Client: The target is PTS sugar transporter subunit IIA: MNEKVNELPGILILSHGPLCTAMIESAKMIVGETPNVTALPFRAEDDLEQYGLRANAIYSAMPEGSIVLYDLFSGTPFNQMMARCGGRPIDGLCGASLPVLLDALSMRECMSGDALVRALEESAHAGIVNVRTFMQDTLQV

The starting nanobody is: EVQLVESGGGLVQAGESLRLSCAASGSIFNIYTMGWYRQPPGKQREGVAAINIYGFTYYAESVKGRFAISKANAKNTVYLQMNSLRPEDTAVYYCKVILFDGSYWGQGTQVTVSS

Co-folded model of the target and the binder:
Amino acid sequence: MNEKVNELPGILILSHGPLCTAMIESAKMIVGETPNVTALPFRAEDDLEQYGLRANAIYSAMPEGSIVLYDLFSGTPFNQMMARCGGRPIDGLCGASLPVLLDALSMRECMSGDALVRALEESAHAGIVNVRTFMQDTLQV
Amino acid sequence: EVQLVESGGGLVQAGESLRLSCAASGSIFNIYTMGWYRQPPGKQREGVAAINIYGFTYYAESVKGRFAISKANAKNTVYLQMNSLRPEDTAVYYCKVILFDGSYWGQGTQVTVSS
């Protein structure tokens, strides 16, 4: 009776300009294929309402437990996604980075939705490393 | 060239434990993630547990609290301690590592849990 219930959660990446597209290309250099990952860059010429409607349409078509990564909290991509969601809950994380995306690509194989975002929120801070402090701790003998 | 050597599989009774290990060798500079996946009979491969370069561990809900992943960085080795095993844990278990130039898979080790 169990059907295929573990469809791979999607990742939608929203950003000012091509940052989201570039982030996916960088991730591919490290992990290879990135199935079910979609970038939607916000461009200066874009209509705000249509951008938000398109972002929501893409997210709604993704598997259950899919998430959104945003470049900047309270930036235009985030604001338009939220303005057009119709009150639907959206699992997402602001402050996307290559480490966050790499972790999402791996973690989505074991978890989805809110659990995935909570795990990413926790792990994201570990990917922010002060290089001077790291060198001092590693090289102190 | 990266080589992964898995070990520790076998036949056990429900409720017992097994420890899998996976040693990565070859031209290895940095490993972003080491993890375990499994393919139950007649089903698709699914993620079980992983540990990232920063030491953060994560687990599939079905194994959380029973399985523990750890690594020995000096040996480029990842371990999966599997406690309180159940018949539904029966699967081929695969090691996976993610490096700068892609991901690599082990050949798999069979774990069979009988009632």

Consultant: Every structure and effect on binding here is predicted, not measured.

Client: Numbering each chain sequentially, the first trial is Y54Q, in the binder's CDR2. What happens?

Consultant: Y54 rests against target A126 and G127. The swap ranks lower, and the binder has no reliable placement. Glutamine probably covers these small residues less well than a flat ring.

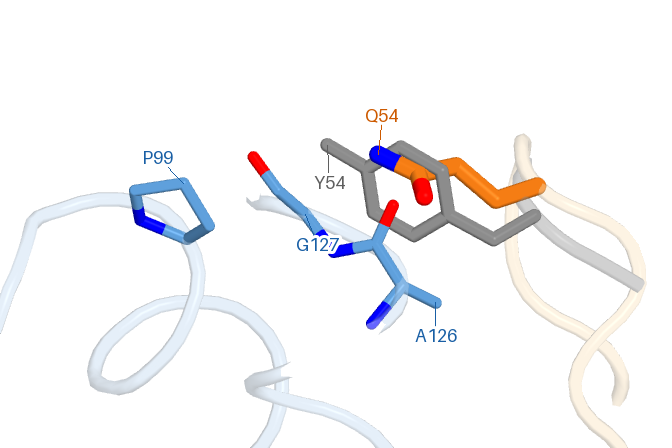
Y54Q is shown near target P99, A126 and G127, with the old side chain gray, the new one orange and target residues blue. Each close-up shows one of several predicted models, with close polar atoms joined by dashes; some don't hold up in repeat predictions, and the text doesn't count them.

Client: What about Y32L, in CDR1?

Consultant: Y32 lies against target I30. Leucine is predicted to destabilize the complex. No dependable pose emerges, but hydrophobicity alone seems insufficient here.

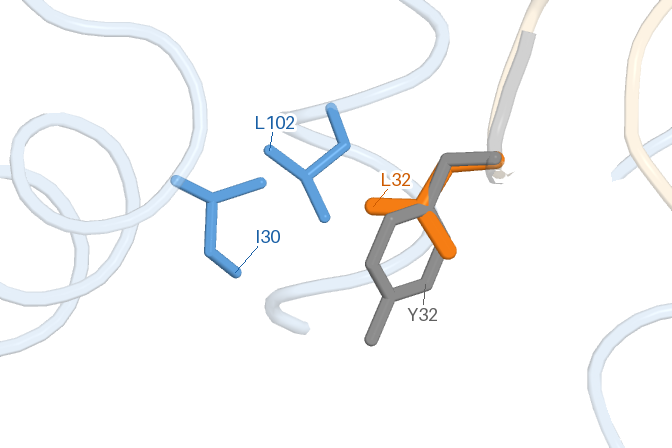
Y32L is shown beside target I30 and L102.

Client: And Y54V/Y58S/F100M?

Consultant: Y54 covers target A126 and G127, while CDR3's F100 grazes target M29 and I30. Y58, in CDR2, hydrogen-bonds to target S106 and contacts S106, M107, C110 and M111. This trial ranks lower, with no clear pose. Losing aromatic surface may be responsible, though no one swap can be blamed.

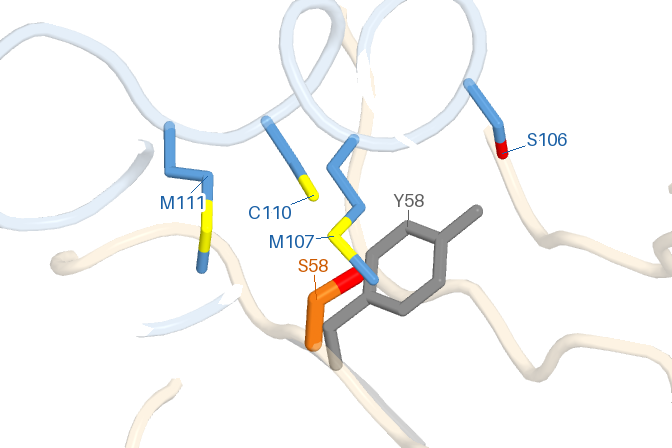
Y58S appears with target S106, M107, C110 and M111.

Client: How does T33R/N52Q/Y54S fare?

Consultant: T33 brushes target S106, N52 hydrogen-bonds to target D103, and Y54 covers target A126 and G127. The combination is predicted to destabilize the complex. Its contacts are uncertain, but the longer arginine and glutamine might crowd the target helix.

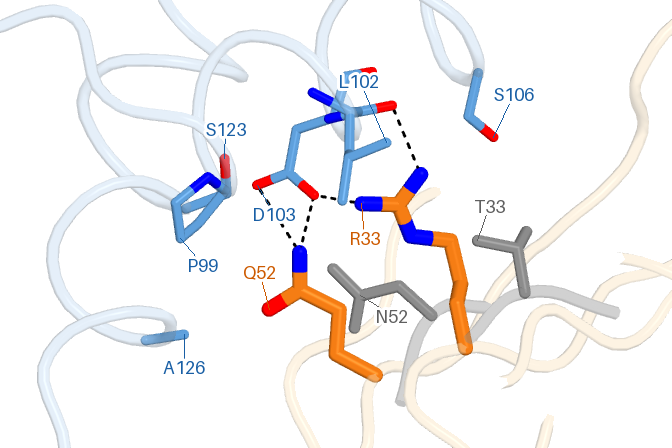
T33R and N52Q appear among target P99, L102, D103, S106, S123 and A126.

Client: What does T33S/Y59L/L99N do?

Consultant: The old residues make only glancing contact: T33 with target S106, Y59 with target C110 and M111, and L99 with target I30. The design ranks lower and cannot be placed reliably. Those faint contacts do not explain why.

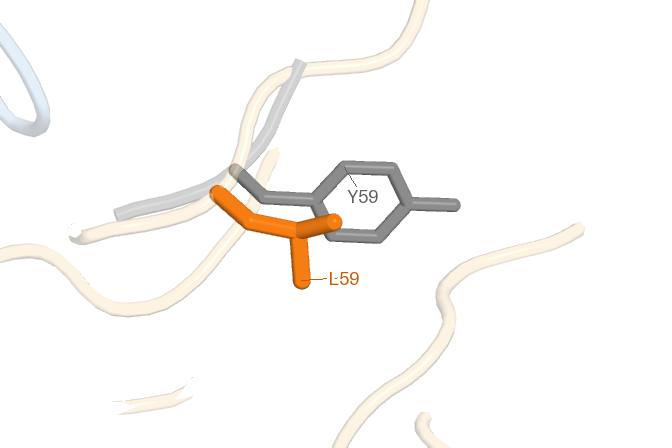
Y59L is shown with no target residue close enough to draw.

Client: And F56P/Y58F/S103I?

Consultant: F56, in CDR2, lies against target M107, A119, E122 and S123. Y58 hydrogen-bonds to target S106, and CDR3's S103 skims target V31. Together the swaps are predicted to destabilize the complex, leaving the pose unresolved. Proline may distort the loop, and phenylalanine lacks the bonding hydroxyl, but their effects cannot be separated.

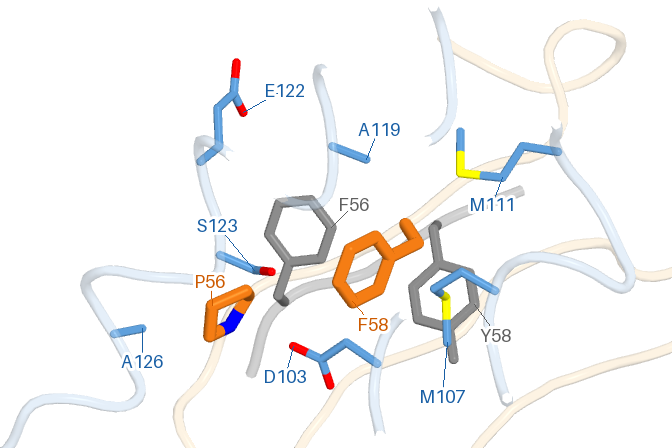
Y58F and F56P appear with target D103, M107, M111, A119, E122, S123 and A126.

Client: What about F56Y/I98G/S103T?

Consultant: F56 has those same contacts, while CDR3's I98 presses on target V31 and binder S103 skims it. This trial ranks lower, without a trustworthy pose. One plausible cost is that glycine removes the hydrophobic cover over V31.

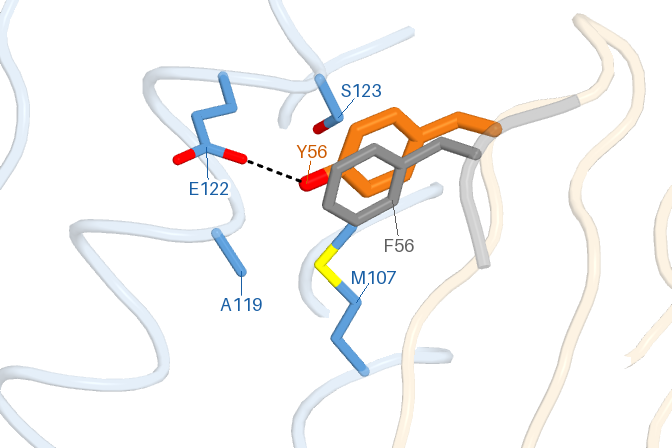
F56Y is shown near target M107, A119, E122 and S123.

Client: What does Y58S do alone?

Consultant: Y58 spans target S106, M107, C110 and M111. Serine is predicted to destabilize the complex. The pose is uncertain, but serine, despite keeping a hydroxyl, is probably too short to cover this largely nonpolar patch.

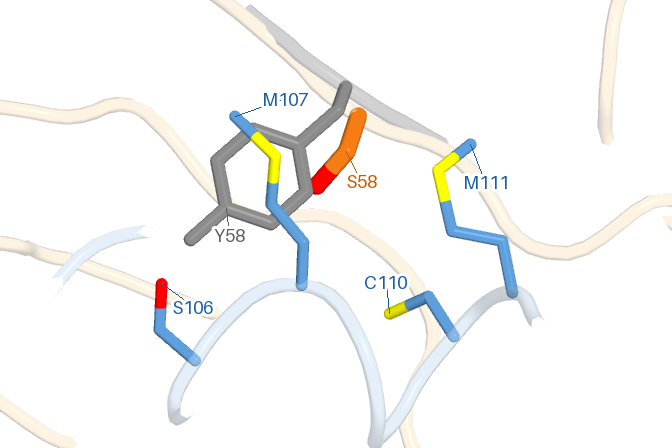
Y58S is shown beside target S106, M107, C110 and M111.

Client: And G102E, in CDR3?

Consultant: Binder G102 shares a backbone hydrogen bond with target I30. Glutamate ranks lower and gives no settled pose. Such a close backbone approach may leave little room for a side chain.

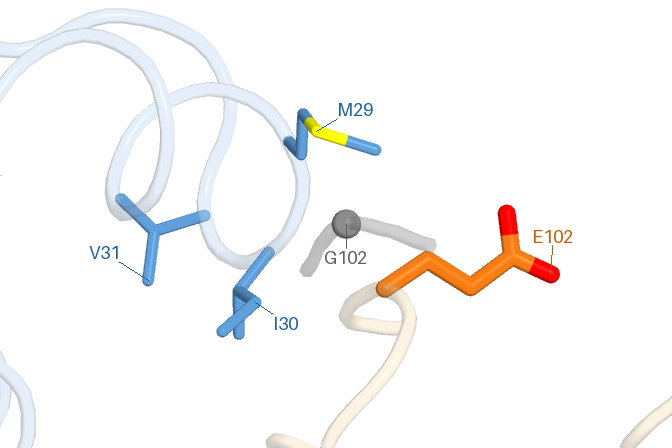
G102E appears near target M29, I30 and V31.

Client: How about Y32L/Y58H/S103I?

Consultant: Y32 meets target I30, Y58 covers the patch around target M107, and S103 grazes target V31. The result ranks far lower, with no reliable contacts to read. Y32L is unfavorable alone, and the other swaps may compound the cost.

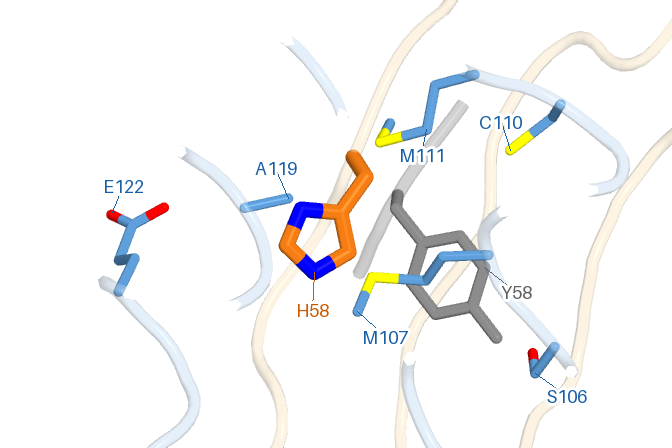
Y58H appears with target S106, M107, C110, M111, A119 and E122.

Client: And Y54H/F56H/Y58R?

Consultant: These CDR2 rings cover target residues including A126, S123 and M107, respectively. Replacing them is predicted to destabilize the complex greatly. No pose is dependable, though more polar side chains probably suit this surface poorly.

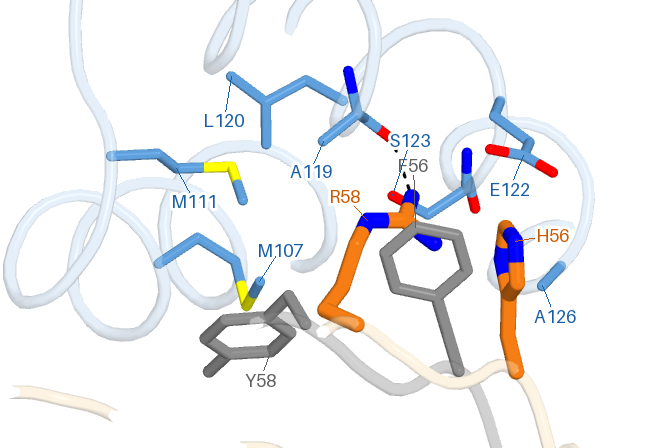
Y58R and F56H appear among target M107, M111, A119, L120, E122, S123 and A126.

Client: What happens with Y58W?

Consultant: The working design is still the starting sequence, where Y58 hydrogen-bonds to target S106 and contacts M107, C110 and M111. Tryptophan ranks higher and is carried forward. W58 lies against target S106, M107 and M111 without the hydrogen bond, and binder F56 loses contact with target A119. A broader ring against the methionines apparently outweighs those losses.

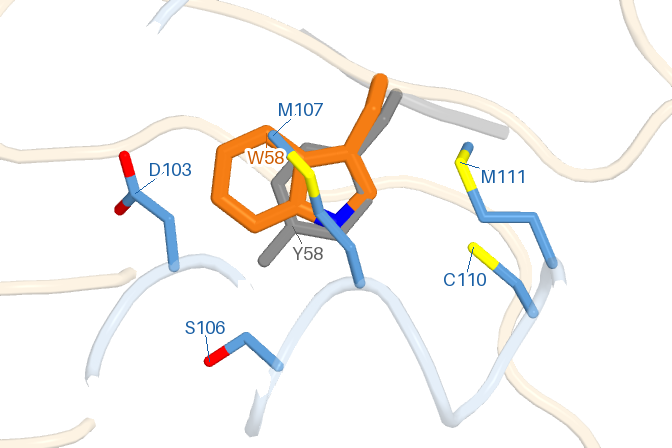
Y58W is shown with target D103, S106, M107, C110 and M111.

Client: On that background, what about F56V/F100Y/S103L?

Consultant: F56 now contacts target E122 and S123, F100 brushes target M29 and I30, and S103 skims target V31. The trio is predicted to stabilize the complex and joins the working design.

V56 retains contact with target S123, Y100 only grazes target I30, and L103 settles against target V31. Elsewhere, binder Y32 gains contact with target D103, binder Q44 with target K4, and binder N52 adds a hydrogen bond to target S123. Leucine's hydrophobic contact may help, as may a subtle reseating of the binder, but no swap is isolated.

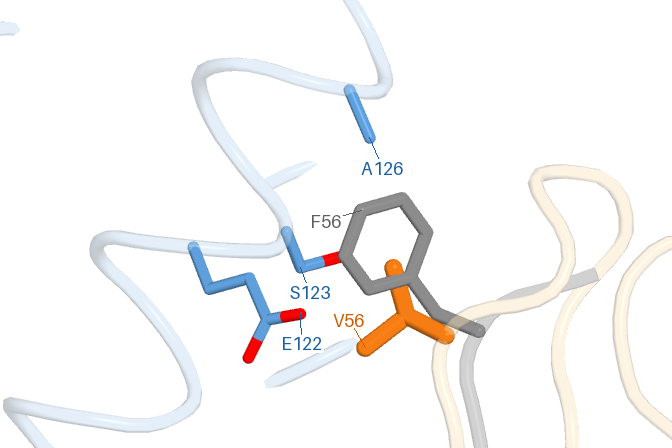
F56V appears beside target E122, S123 and A126.

Client: How does G102A compare?

Consultant: G102 still has its backbone hydrogen bond to target I30. Alanine ranks lower than the working design. A102 merely brushes I30, without the bond, and binder Q44 loses target K4. Even a methyl group may disturb the loop's shape or approach.

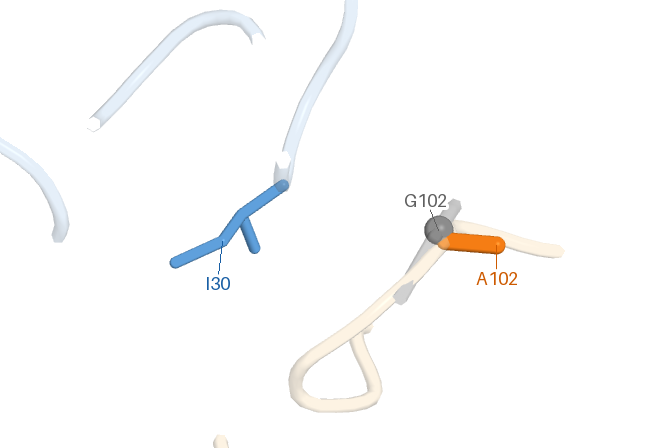
G102A is shown next to target I30.

Client: And I28V/F29S/Y32H, all in CDR1?

Consultant: Binder I28 and F29 have no lasting target contact. Y32 now lies against target L102 and D103, hydrogen-bonding to D103 and the backbone of target P99. This trial ranks higher and becomes the working design.

V28 and S29 also lack steady contacts, H32 only skims target L102 and D103, and binder W58 gains target C110. With hydrogen bonds lost, the contacts do not readily explain the improvement, and no single swap can be credited.

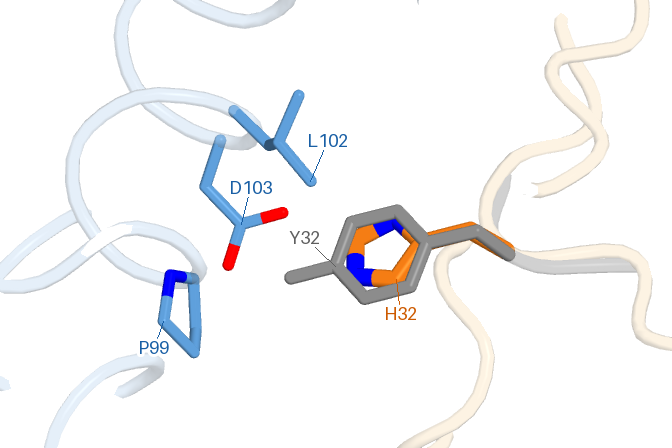
Y32H appears with target P99, L102 and D103.

Client: What about G102F?

Consultant: At this point G102 touches target I30 only lightly. Phenylalanine is predicted to destabilize the complex greatly, so glycine stays. F102 also just grazes I30, so contacts offer little explanation. Since glutamate and alanine rank lower too, the loop may need a backbone shape that glycine adopts most easily.

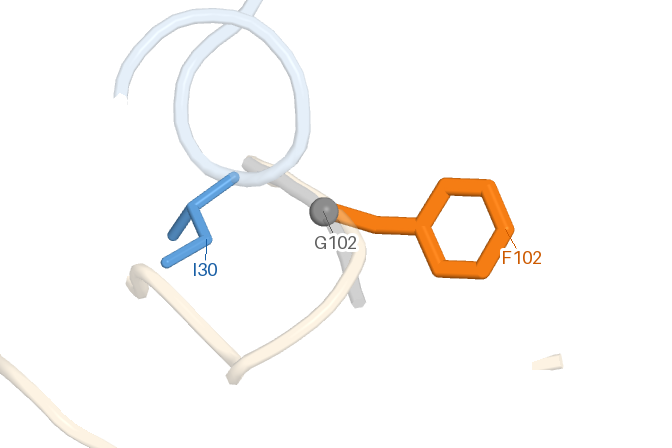
G102F is shown beside target I30.

Client: Which design is best overall?

Consultant: The one carrying I28V/F29S/Y32H/F56V/Y58W/F100Y/S103L, which ranks far higher than the start and has a confidently predicted interface: EVQLVESGGGLVQAGESLRLSCAASGSVSNIHTMGWYRQPPGKQREGVAAINIYGVTWYAESVKGRFAISKANAKNTVYLQMNSLRPEDTAVYYCKVILYDGLYWGQGTQVTVSS

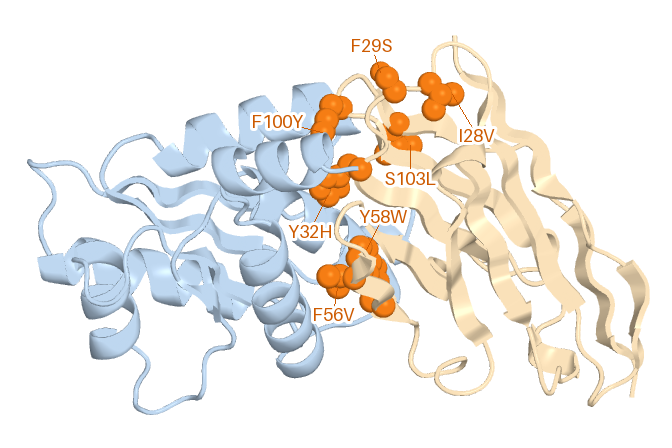
The final complex shows the target in pale blue, the binder in pale orange and side chains that differ from the start as orange spheres.

Client: So what does this target want from a binder?

Consultant: The predictions favor nonpolar cover for its helices, framed by polar bonds. In CDR2, that means a broad aromatic, W58, over target S106, M107, C110 and M111, and Y54's ring over target A126 and G127. The smaller V56 appears sufficient against target S123, while N52's amide hydrogen-bonds to target D103 and S123. In CDR3, they favor glycine at 102 and aliphatic I98 and L103 against target V31. Support for binder positions 52, 56, 98 and 103 comes only from combined swaps.

The framework also makes modelled contacts, though no trial tests them. Target E109 hydrogen-bonds to binder Y37 and the G47 backbone, and also forms a salt bridge with CDR3's K96. Binder Q44 rests against target K4.

The predictions disfavor serine at binder position 58, glutamine at 54, leucine at 32 and every replacement tried for G102, as well as making the three CDR2 contact rings more polar at once.